Tuning an antibody against a phage head-tail connector protein

The target, a phage gp6-like head-tail connector protein from Bacillota (possibly just one domain of it): MSSADVLVECKRGMDIPDDNTEFDGVLSQKIMIVKAFARGAGVSDAMLADDLGIGMIVLGVSDLWNQESGEVKFSSAFQLFLNQLAIRSRG

The starting antibody Fv, with its heavy chain (HC) and light chain (LC) variable domains: VH: QVQLQQSGPELVKPGASVKMSCKASGYTSRVQSIGWVKQRTGQGLEWIGEIFPYYGLTYYNEKFKDKATLTADKSSNTAYMQLSSLTSEDSAVYFCARESFETRYAYAYWGQGTTVTVSS VL: DIELTQSPASLSASVGETVTITCRASGNLDNDLAWYQQKQGKSPQLLVYKASNLLDGVPSRFSGSGSGTQYSLKINSLQPEDFGSYYCQHRDESGPLTFGGGTKLEIK

Folding the sequences together gives this model.
Amino acid sequence: MSSADVLVECKRGMDIPDDNTEFDGVLSQKIMIVKAFARGAGVSDAMLADDLGIGMIVLGVSDLWNQESGEVKFSSAFQLFLNQLAIRSRG
Amino acid sequence: QVQLQQSGPELVKPGASVKMSCKASGYTSRVQSIGWVKQRTGQGLEWIGEIFPYYGLTYYNEKFKDKATLTADKSSNTAYMQLSSLTSEDSAVYFCARESFETRYAYAYWGQGTTVTVSS
Amino acid sequence: DIELTQSPASLSASVGETVTITCRASGNLDNDLAWYQQKQGKSPQLLVYKASNLLDGVPSRFSGSGSGTQYSLKINSLQPEDFGSYYCQHRDESGPLTFGGGTKLEIK
């Protein structure tokens, strides 16, 4: 699954049209942050590329979108996906 | 433009099960969730849980985890709720609902409701 | 889990009056508080999200306010279509979605 595929899925999760590129830079940075957080929680690179991993990234990017700087708070939806992916990463 | 269309009313006997549907239109997001809400006649709103139809992942209110089962068919954008071991306490209107990105943590879109009547 | 207490449980008012409905939380909501209107026999409709953001299409006579553990919905100059039930609702990043007990607004 390519970086472009993840970016498009993030836009869809935030009701941004596929062809609107205005936020691509900010979205790419938030994608990197979510991936780093997930790796720290034990999610493998293989699982980050998995279909479920893409969903987790979209949820995490959505959670970061309107948050003020300083404190990152992820939703229960994100935690559900993260826990599933961390489990699959160990197996 | 998002619409949630729910299945019609159900008249059922105590001890039986019932399954209702909620068909969503207008969105293609993989992370769309559908929430379910109960309202007994003359009473308030209770959150039952939610499902992410694309992934089949569920999150339940503890009160309802042994009463309700949420499933989905992502190819038809349809979520389902099954209620088991019905009693008179389960007679209610059941709504499906979903968030928009702007109104995360709040339900911007609601189905019309499915009335379940449990009678002996 | 957060508990929400609405007051009053019921309220009678006349067209043209201004009313305020309150929602008190057992813990800090960090403005993750929504208000819904429900007319009898209908689905709830979202009015306010994030404590004070009015959804597009909702009349400007509605306003939400508050912070921390106390929030209010104010309806200026009541109209006939404003009578019905009102619910507050909270969901945070890690918990279930919770509704207040509701406030029934009746015509006097």
């Amino acid at each position: 699954m390519s970086s472009a595929d993840v970016l498009v899925e993030c836009k869809r999760g935030m009701d941004i049209p596929d062809d609107n590129t205005e936020f691509d830079g900010v979205l790419s940075q938030k994608i990197m942050i979510v991936k780093a957080f997930a790796r720290g929680a034990g999610v493998s690179d293989a699982m980050l590329a998995d279909d479920l991993g893409i969903g987790m990234i979209v949820l995490g990017v959505s959670d970061l979108w309107n948050q003020e700087s300083g404190e990152v708070k992820f939703s229960s939806a994100f935690q559900l996906f993260l826990n599933q992916l961390a489990i699959r990463s160990r197996g | 433009q998002v619409q949630l269309q729910q299945s019609g009313p159900e008249l059922v006997k105590p001890g039986a099960s019932v399954k209702m549907s909620c068909k969503a239109s207008g969105y293609t997001s993989r992370v769309q969730s559908i929430g379910w809400v109960k309202q007994r006649t003359g009473q308030g709103l209770e959150w039952i849980g939610e499902i992410f139809p694309y992934y089949g992942l569920t999150y339940y209110n503890e009160k309802f985890k042994d009463k309700a089962t949420l499933t989905a068919d992502k190819s038809s954008n349809t979520a389902y709720m099954q209620l088991s071991s019905l009693t008179s306490e389960d007679s209610a209107v059941y709504f499906c609902a979903r968030e928009s990105f702007e109104t995360r943590y709040a339900y911007a879109y609601w189905g019309q409701g499915t009335t379940v009547t449990v009678s002996s | 889990d957060i508990e929400l207490t609405q007051s009053p449980a019921s309220l009678s008012a006349s067209v043209g009056e201004t009313v305020t409905i309150t929602c008190r939380a057992s813990g800090n909501l960090d403005n993750d508080l929504a208000w819904y209107q429900q007319k009898q026999g209908k689905s709830p409709q979202l009015l306010v999200y994030k404590a004070s953001n009015l959804l597009d299409g909702v009349p400007s006579r509605f306003s939400g306010s508050g912070s921390g553990t106390q929030y209010s919905l104010k309806i200026n100059s009541l109209q006939p279509e404003d009578f019905g039930s009102y619910y507050c609702q909270h969901r945070d990043e890690s918990g279930p979605l919770t509704f207040g007990g509701g406030t029934k607004l009746e015509i006097k």

The site was mostly helical. In the starting model, HC V31, F52, Y55 and L57 covered a largely nonpolar patch that included target L52, G55, V58, L59, A77, L80 and F81. Around it, HC R30 formed salt bridges with target E9 and D51, and HC R104 formed one with target D63. HC F101 reached target M14 and W65, while LC E93 lay along the target's K73 to S76 stretch.

Every structure and binding change here was computed by a prediction model, not measured. Each variant was built on the best design so far, the working design, and compared with it. Residues are numbered sequentially along each chain, not by an antibody scheme.

1. The first variant combined HC S29->D and HC L57->D. The serine only grazed target R12 and G13, while the leucine packed against L80 and F81. The modelled interaction got weaker, and the starting design stayed. No reliable pose emerged. Putting a carboxylate against two greasy side chains was probably costly, though the mutation at 29 may have contributed.

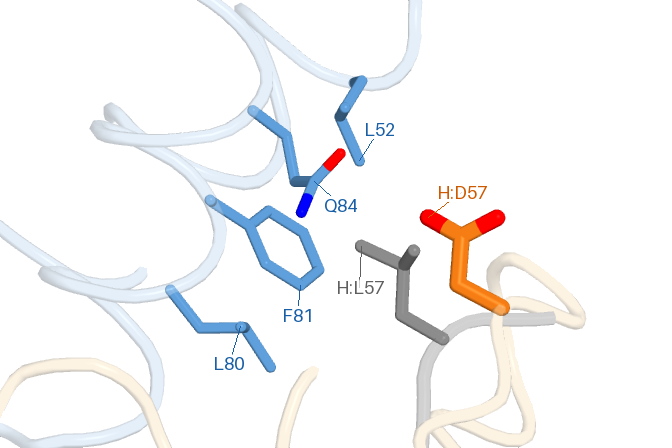
HC L57->D near target L52, L80, F81 and Q84, with the old side chain in gray, the new one in orange and target residues in blue. In every panel, a dashed line is a polar contact in that particular model; the text counts only contacts that most of the models share.

2. Next came HC E102->K and LC E93->Y. HC E102 had no consistent contact, whereas LC E93 rested on target K73, F74 and S75 and made a backbone hydrogen bond with S76. The predicted interaction strengthened, and both mutations entered the working design. The tyrosine kept the backbone bond and packed on K73, the new lysine found no steady partner, and HC Y27 gained contact with target R12. An aromatic ring may suit the long hydrocarbon stem of K73, but the two mutations were not separated.

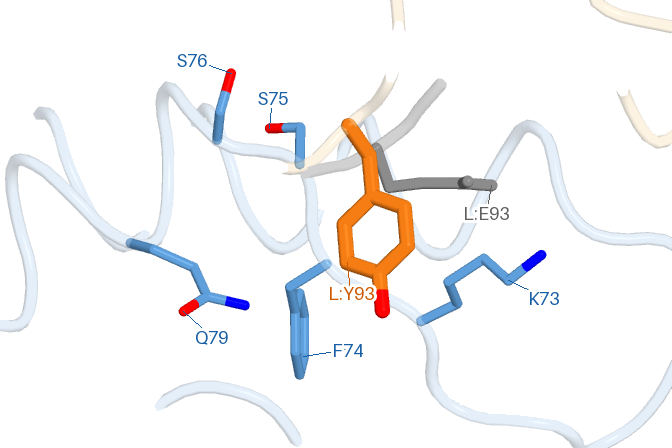
LC E93->Y beside target K73, F74, S75, S76 and Q79.

3. HC Y54->H was paired with LC R91->E. The tyrosine had packed on target D51 and hydrogen-bonded to it, and the arginine had hydrogen-bonded to target S76. This gave a stronger modelled interaction, so both were carried forward. Each replacement kept its predecessor's hydrogen bond, and HC R104 added one to target S75. The histidine no longer packed on D51, which suggests that a polar partner mattered more there than a large ring.

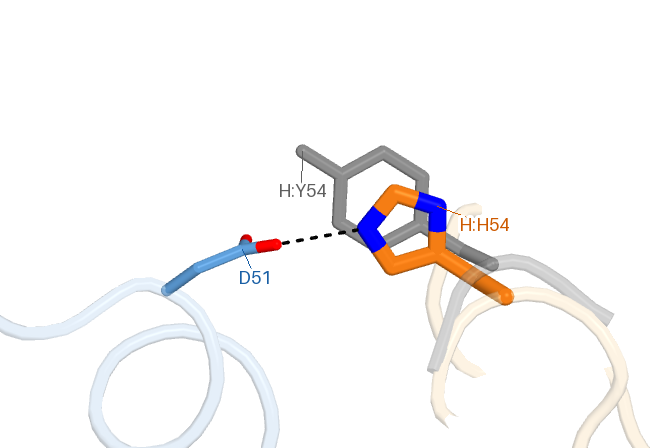
HC Y54->H next to target D51.

4. This variant tried HC L57->G and HC F101->M. The leucine sat on target L80 and F81, and the phenylalanine on M14 and W65. Predicted binding became much weaker, with no trustworthy pose, and the pair was dropped. Glycine offers no side chain to cover the nonpolar patch and can loosen a loop. That is a plausible cause, although the methionine's share is unknown.

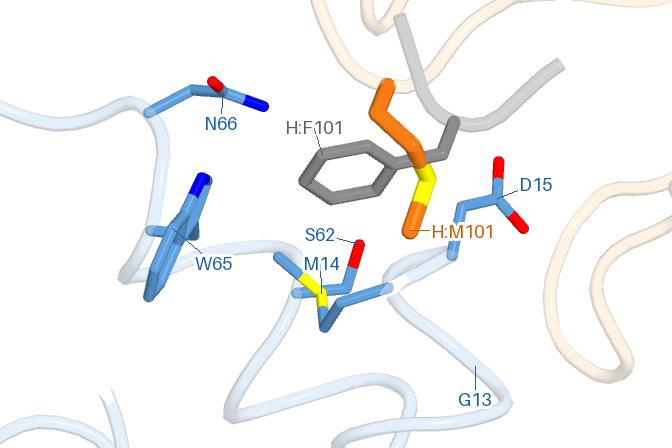
HC F101->M among target G13, M14, D15, S62, W65 and N66.

5. HC L57->W enlarged the residue lying on target L80 and F81, while LC S94->Q changed one with no steady contact. The modelled interaction weakened, and neither was kept. The tryptophan packed on target L52 and F81 in a shifted pose, and the glutamine found no partner. HC R30 and V31 picked up new contacts, but V31 left target V58, and HC F52 lost A77 and F81. The indole may have been too bulky to fit without displacing its neighbours.

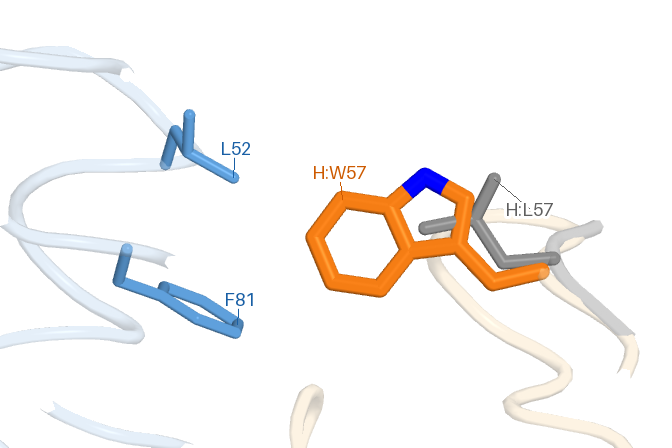
HC L57->W with target L52 and F81, the old binder overlaid on the new pose.

6. LC D92->N and LC G95->N replaced two residues that only brushed target S76. The result was a weaker predicted interaction, leaving the working design unchanged. Neither asparagine made a lasting contact. LC Y93 gained a hydrogen bond to target K73, but HC R104 lost its bond to S62 and HC Y105 its bond to D63. A change in the light-chain loop's shape may have disturbed the adjacent heavy-chain loop.

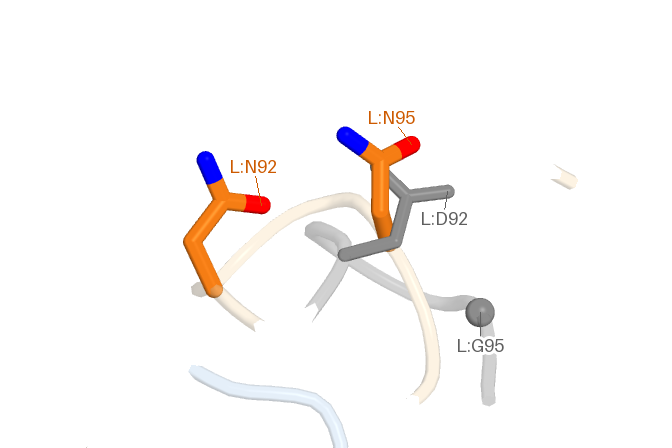
LC D92->N and G95->N, with the old binder overlaid on the new pose and no target residue near enough to draw.

7. HC Y55->L came with LC S94->H. The serine had no regular partner, but the tyrosine packed on target D51, L52, G55 and F81 and hydrogen-bonded to the backbone of D51 and G55. The modelled interaction got far weaker, and the variant was set aside without a reliable pose. A glycine in a helix leaves the backbone exposed, so a flat ring with a hydroxyl can both cover it and bond to it. Leucine cannot make those bonds, making it the likelier culprit.

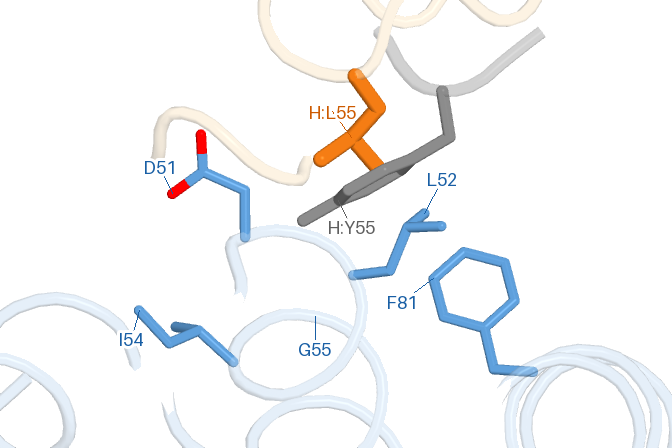
HC Y55->L facing target D51, L52, I54, G55 and F81.

8. The next pair was HC L57->N and LC Y93->T. The leucine lay on target L80 and F81, and the tyrosine on K73 and F74. Predicted binding weakened, so both original residues stayed. The asparagine held only F81. The threonine hydrogen-bonded to target S76 through its backbone but gave up the ring's packing, and LC D30 lost its salt bridge to K73. Scattered new heavy-chain contacts apparently did not make up for two smaller, more polar side chains.

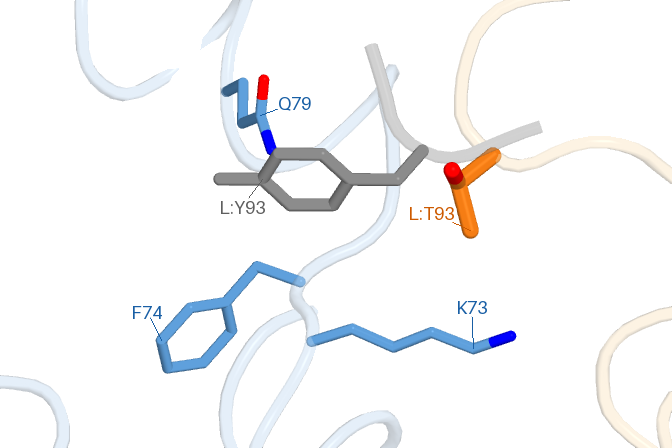
LC Y93->T near target K73, F74 and Q79.

9. HC T58->S and LC D92->G trimmed two residues that barely reached target L80 and S76, respectively. The modelled interaction grew stronger, and this became the working design. The serine still only skimmed L80, the glycine skimmed S75 and S76, and HC Y59 now packed on S76. Smaller residues may have let the loops settle, though the contacts explain little.

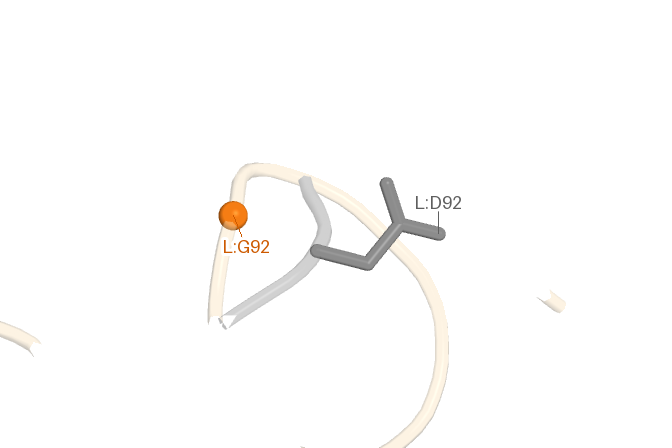
LC D92->G, with the old binder overlaid on the new pose and no target residue within drawing range.

10. HC F101->L was tested with LC D32->N. The phenylalanine now packed on target G13, M14 and D15, while the aspartate had no steady contact. The pair strengthened the predicted interaction and was adopted. The leucine retained G13 and D15, and the asparagine stayed uninvolved. A compact side chain or one less negative charge might have suited this acidic target, but no added contact accounted for the gain.

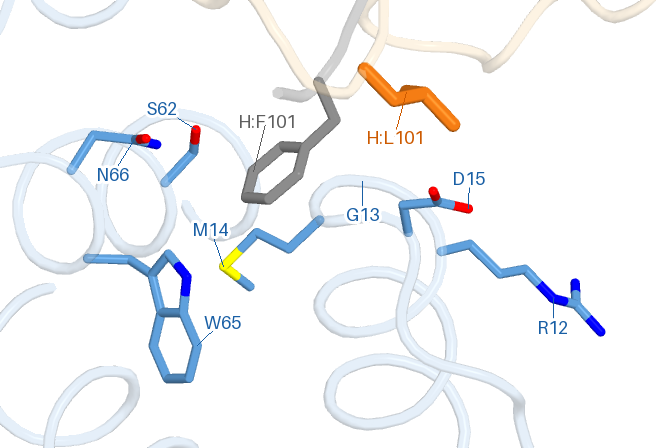
HC F101->L with target R12, G13, M14, D15, S62, W65 and N66.

11. HC R30->T altered the residue that formed salt bridges with target E9 and D51, and HC Y59->W altered one resting on S76. The modelled interaction was essentially unchanged, so the working design stood. The threonine had no steady contact, and HC Y55 lost its bond to the target G55 backbone, while the tryptophan reached both S76 and L80. Extra packing may have offset the losses, or the salt bridges may have been worth little.

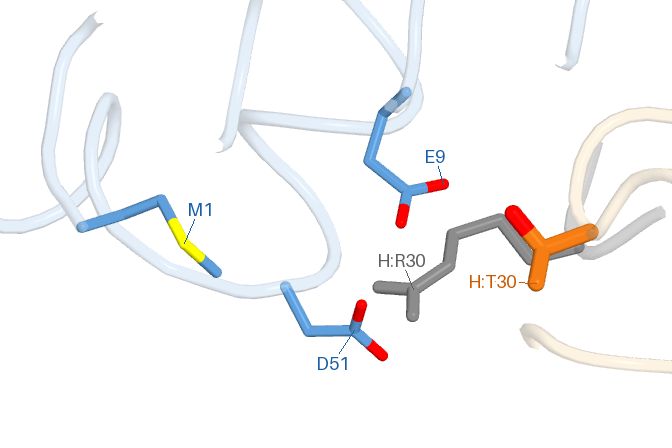
HC R30->T near target M1, E9 and D51.

12. This variant joined HC S58->E with HC Y105->R. The serine lightly touched target L80, and the tyrosine hydrogen-bonded to D63. A weaker modelled interaction followed, and both were discarded. The glutamate stayed marginal, and the arginine only grazed A77 instead of pairing with D63. Also gone were the bonds from HC Y55 to target G55, HC R104 to S75 and LC D30 to K73. An opposite charge evidently did not guarantee a salt bridge, perhaps because the geometry did not suit.

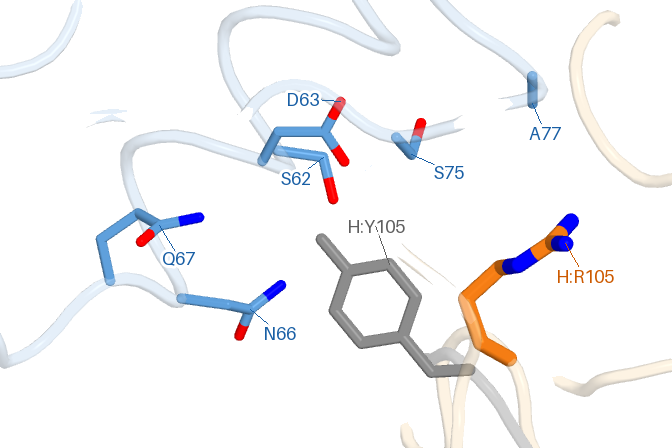
HC Y105->R amid target S62, D63, N66, Q67, S75 and A77.

13. HC R30->T returned, this time with HC Y105->F. The arginine had paired with target E9 and D51, and the tyrosine with D63. The predicted interaction was weaker, and the variant was not kept. The threonine again lacked a partner, HC Y55 again lost its bond to target G55, and the phenylalanine packed on S75. With variant 12, this hints that the hydroxyl at 105 was useful, although the missing arginine could also have counted.

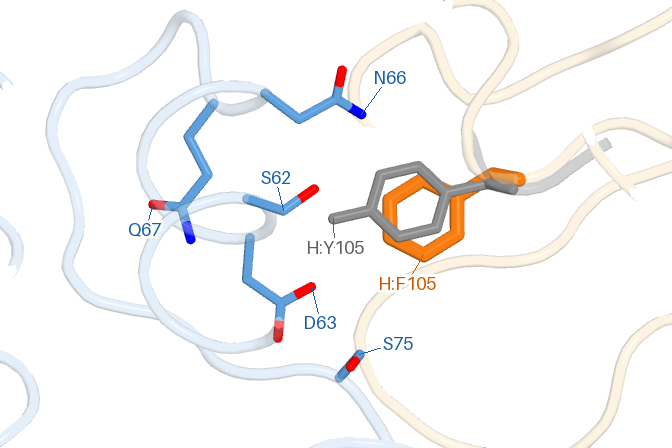
HC Y105->F alongside target S62, D63, N66, Q67 and S75.

14. HC E50->R and HC K102->L changed a glutamate that just reached target A77 and a lysine with no steady contact. Modelled binding weakened, so neither went forward. The arginine brushed S76 and A77, and the leucine packed on M14. However, HC L101 traded target D15 for S62, and HC R104 lost its hydrogen bonds to S62 and S75. The new packing seems to have come at the expense of the loop's polar contacts.

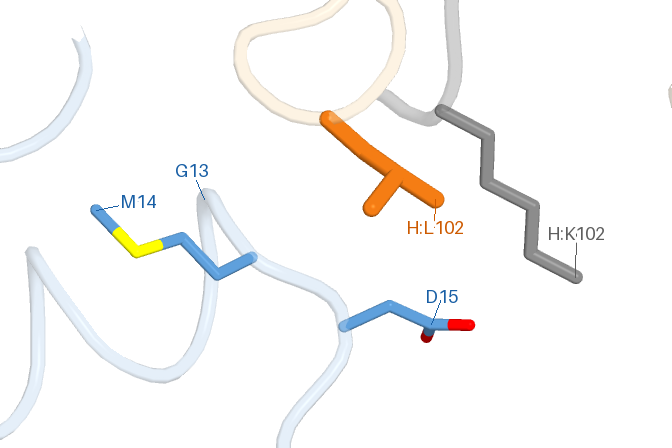
HC K102->L beside target G13, M14 and D15.

15. HC Y55->R was combined with HC R104->K. The tyrosine still covered target D51, L52, G55 and F81, with its backbone bonds in place. The arginine hydrogen-bonded to target S62 and S75, formed a salt bridge with D63 and packed on N66. The modelled interaction became far weaker, no dependable pose remained, and the pair was rejected. Lysine keeps the charge but lacks arginine's broad array of hydrogen-bond donors, and arginine is a poor mimic of tyrosine's rigid ring. Either loss could have been responsible.

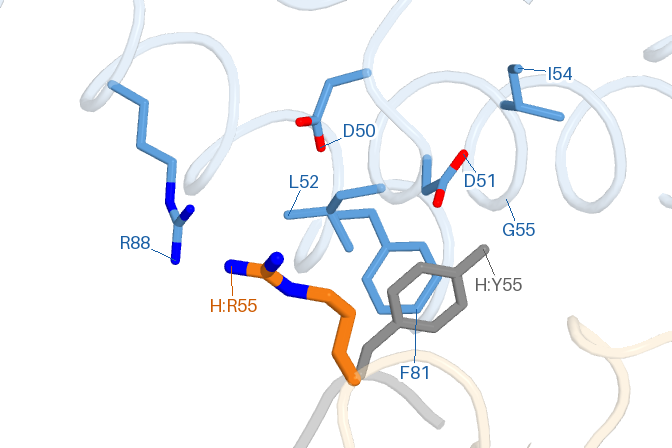
HC Y55->R with target D50, D51, L52, I54, G55, F81 and R88.

16. HC Y27->F and HC L57->I were both conservative swaps. The tyrosine by now had no steady contact, and the leucine packed on target F81 and Q84. The predicted interaction came out weaker, and the working design was retained. The phenylalanine remained unengaged, and the isoleucine packed on L80 and F81. HC L101 gained target M14, while LC G95 lost its backbone bond to S76. Isoleucine's branching may have fitted less well, but the contacts gave no clear reason.

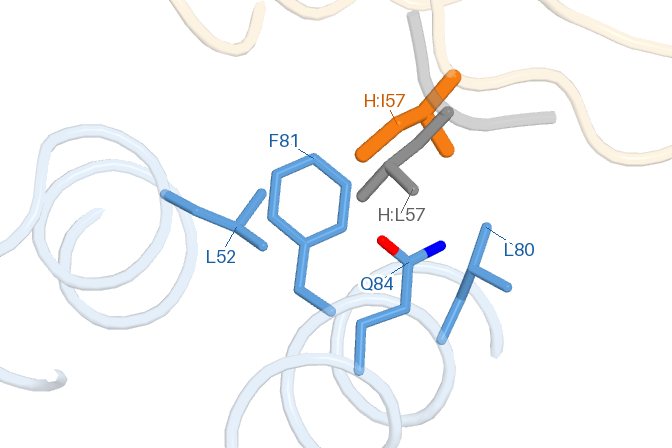
HC L57->I against target L52, L80, F81 and Q84.

The best design overall was variant 10, with a confidently modelled interface and a far stronger predicted interaction than the start. It carried HC Y54->H, T58->S, F101->L and E102->K, plus LC D32->N, R91->E, D92->G and E93->Y.

Its sequence: VH: QVQLQQSGPELVKPGASVKMSCKASGYTSRVQSIGWVKQRTGQGLEWIGEIFPHYGLSYYNEKFKDKATLTADKSSNTAYMQLSSLTSEDSAVYFCARESLKTRYAYAYWGQGTTVTVSS VL: DIELTQSPASLSASVGETVTITCRASGNLDNNLAWYQQKQGKSPQLLVYKASNLLDGVPSRFSGSGSGTQYSLKINSLQPEDFGSYYCQHEGYSGPLTFGGGTKLEIK

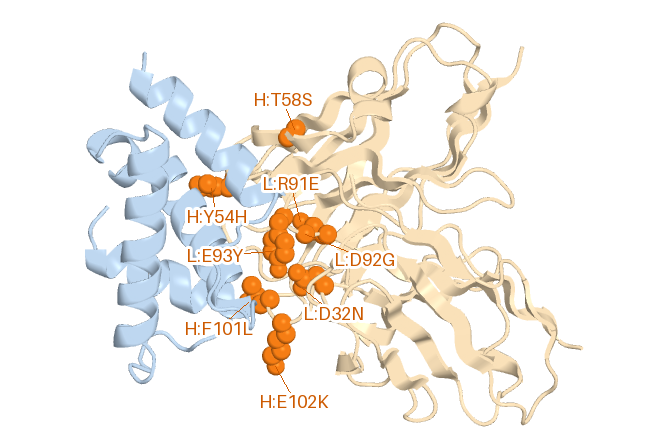
The final complex, with the target in pale blue, the binder in pale orange and side chains that differ from the start as orange spheres.

Mutations always came in pairs, so preferences at single positions remain inferences. At the centre, the predictions favor nonpolar cover for the target's helices: HC V31 on G55, V58 and L59, HC F52 on L59, A77, L80 and F81, and a leucine at HC 57 on F81. They also favor tyrosine at HC 55, where it can both pack and bond to the target backbone.

Around that core, the favored design had hydrogen-bonding side chains facing the target's acids: histidine at HC 54 for D51, and arginine at HC 104 and tyrosine at HC 105 for D63. Leucine at HC 101 lay on target G13 and D15, while LC Y93 and D30 met target K73. The salt bridges of HC R30 were of less certain value.

The predictions argue against replacing HC Y55, against making HC 57 polar, tiny, bulky or even isoleucine, and against edits that cost HC R104 and Y105 their hydrogen bonds.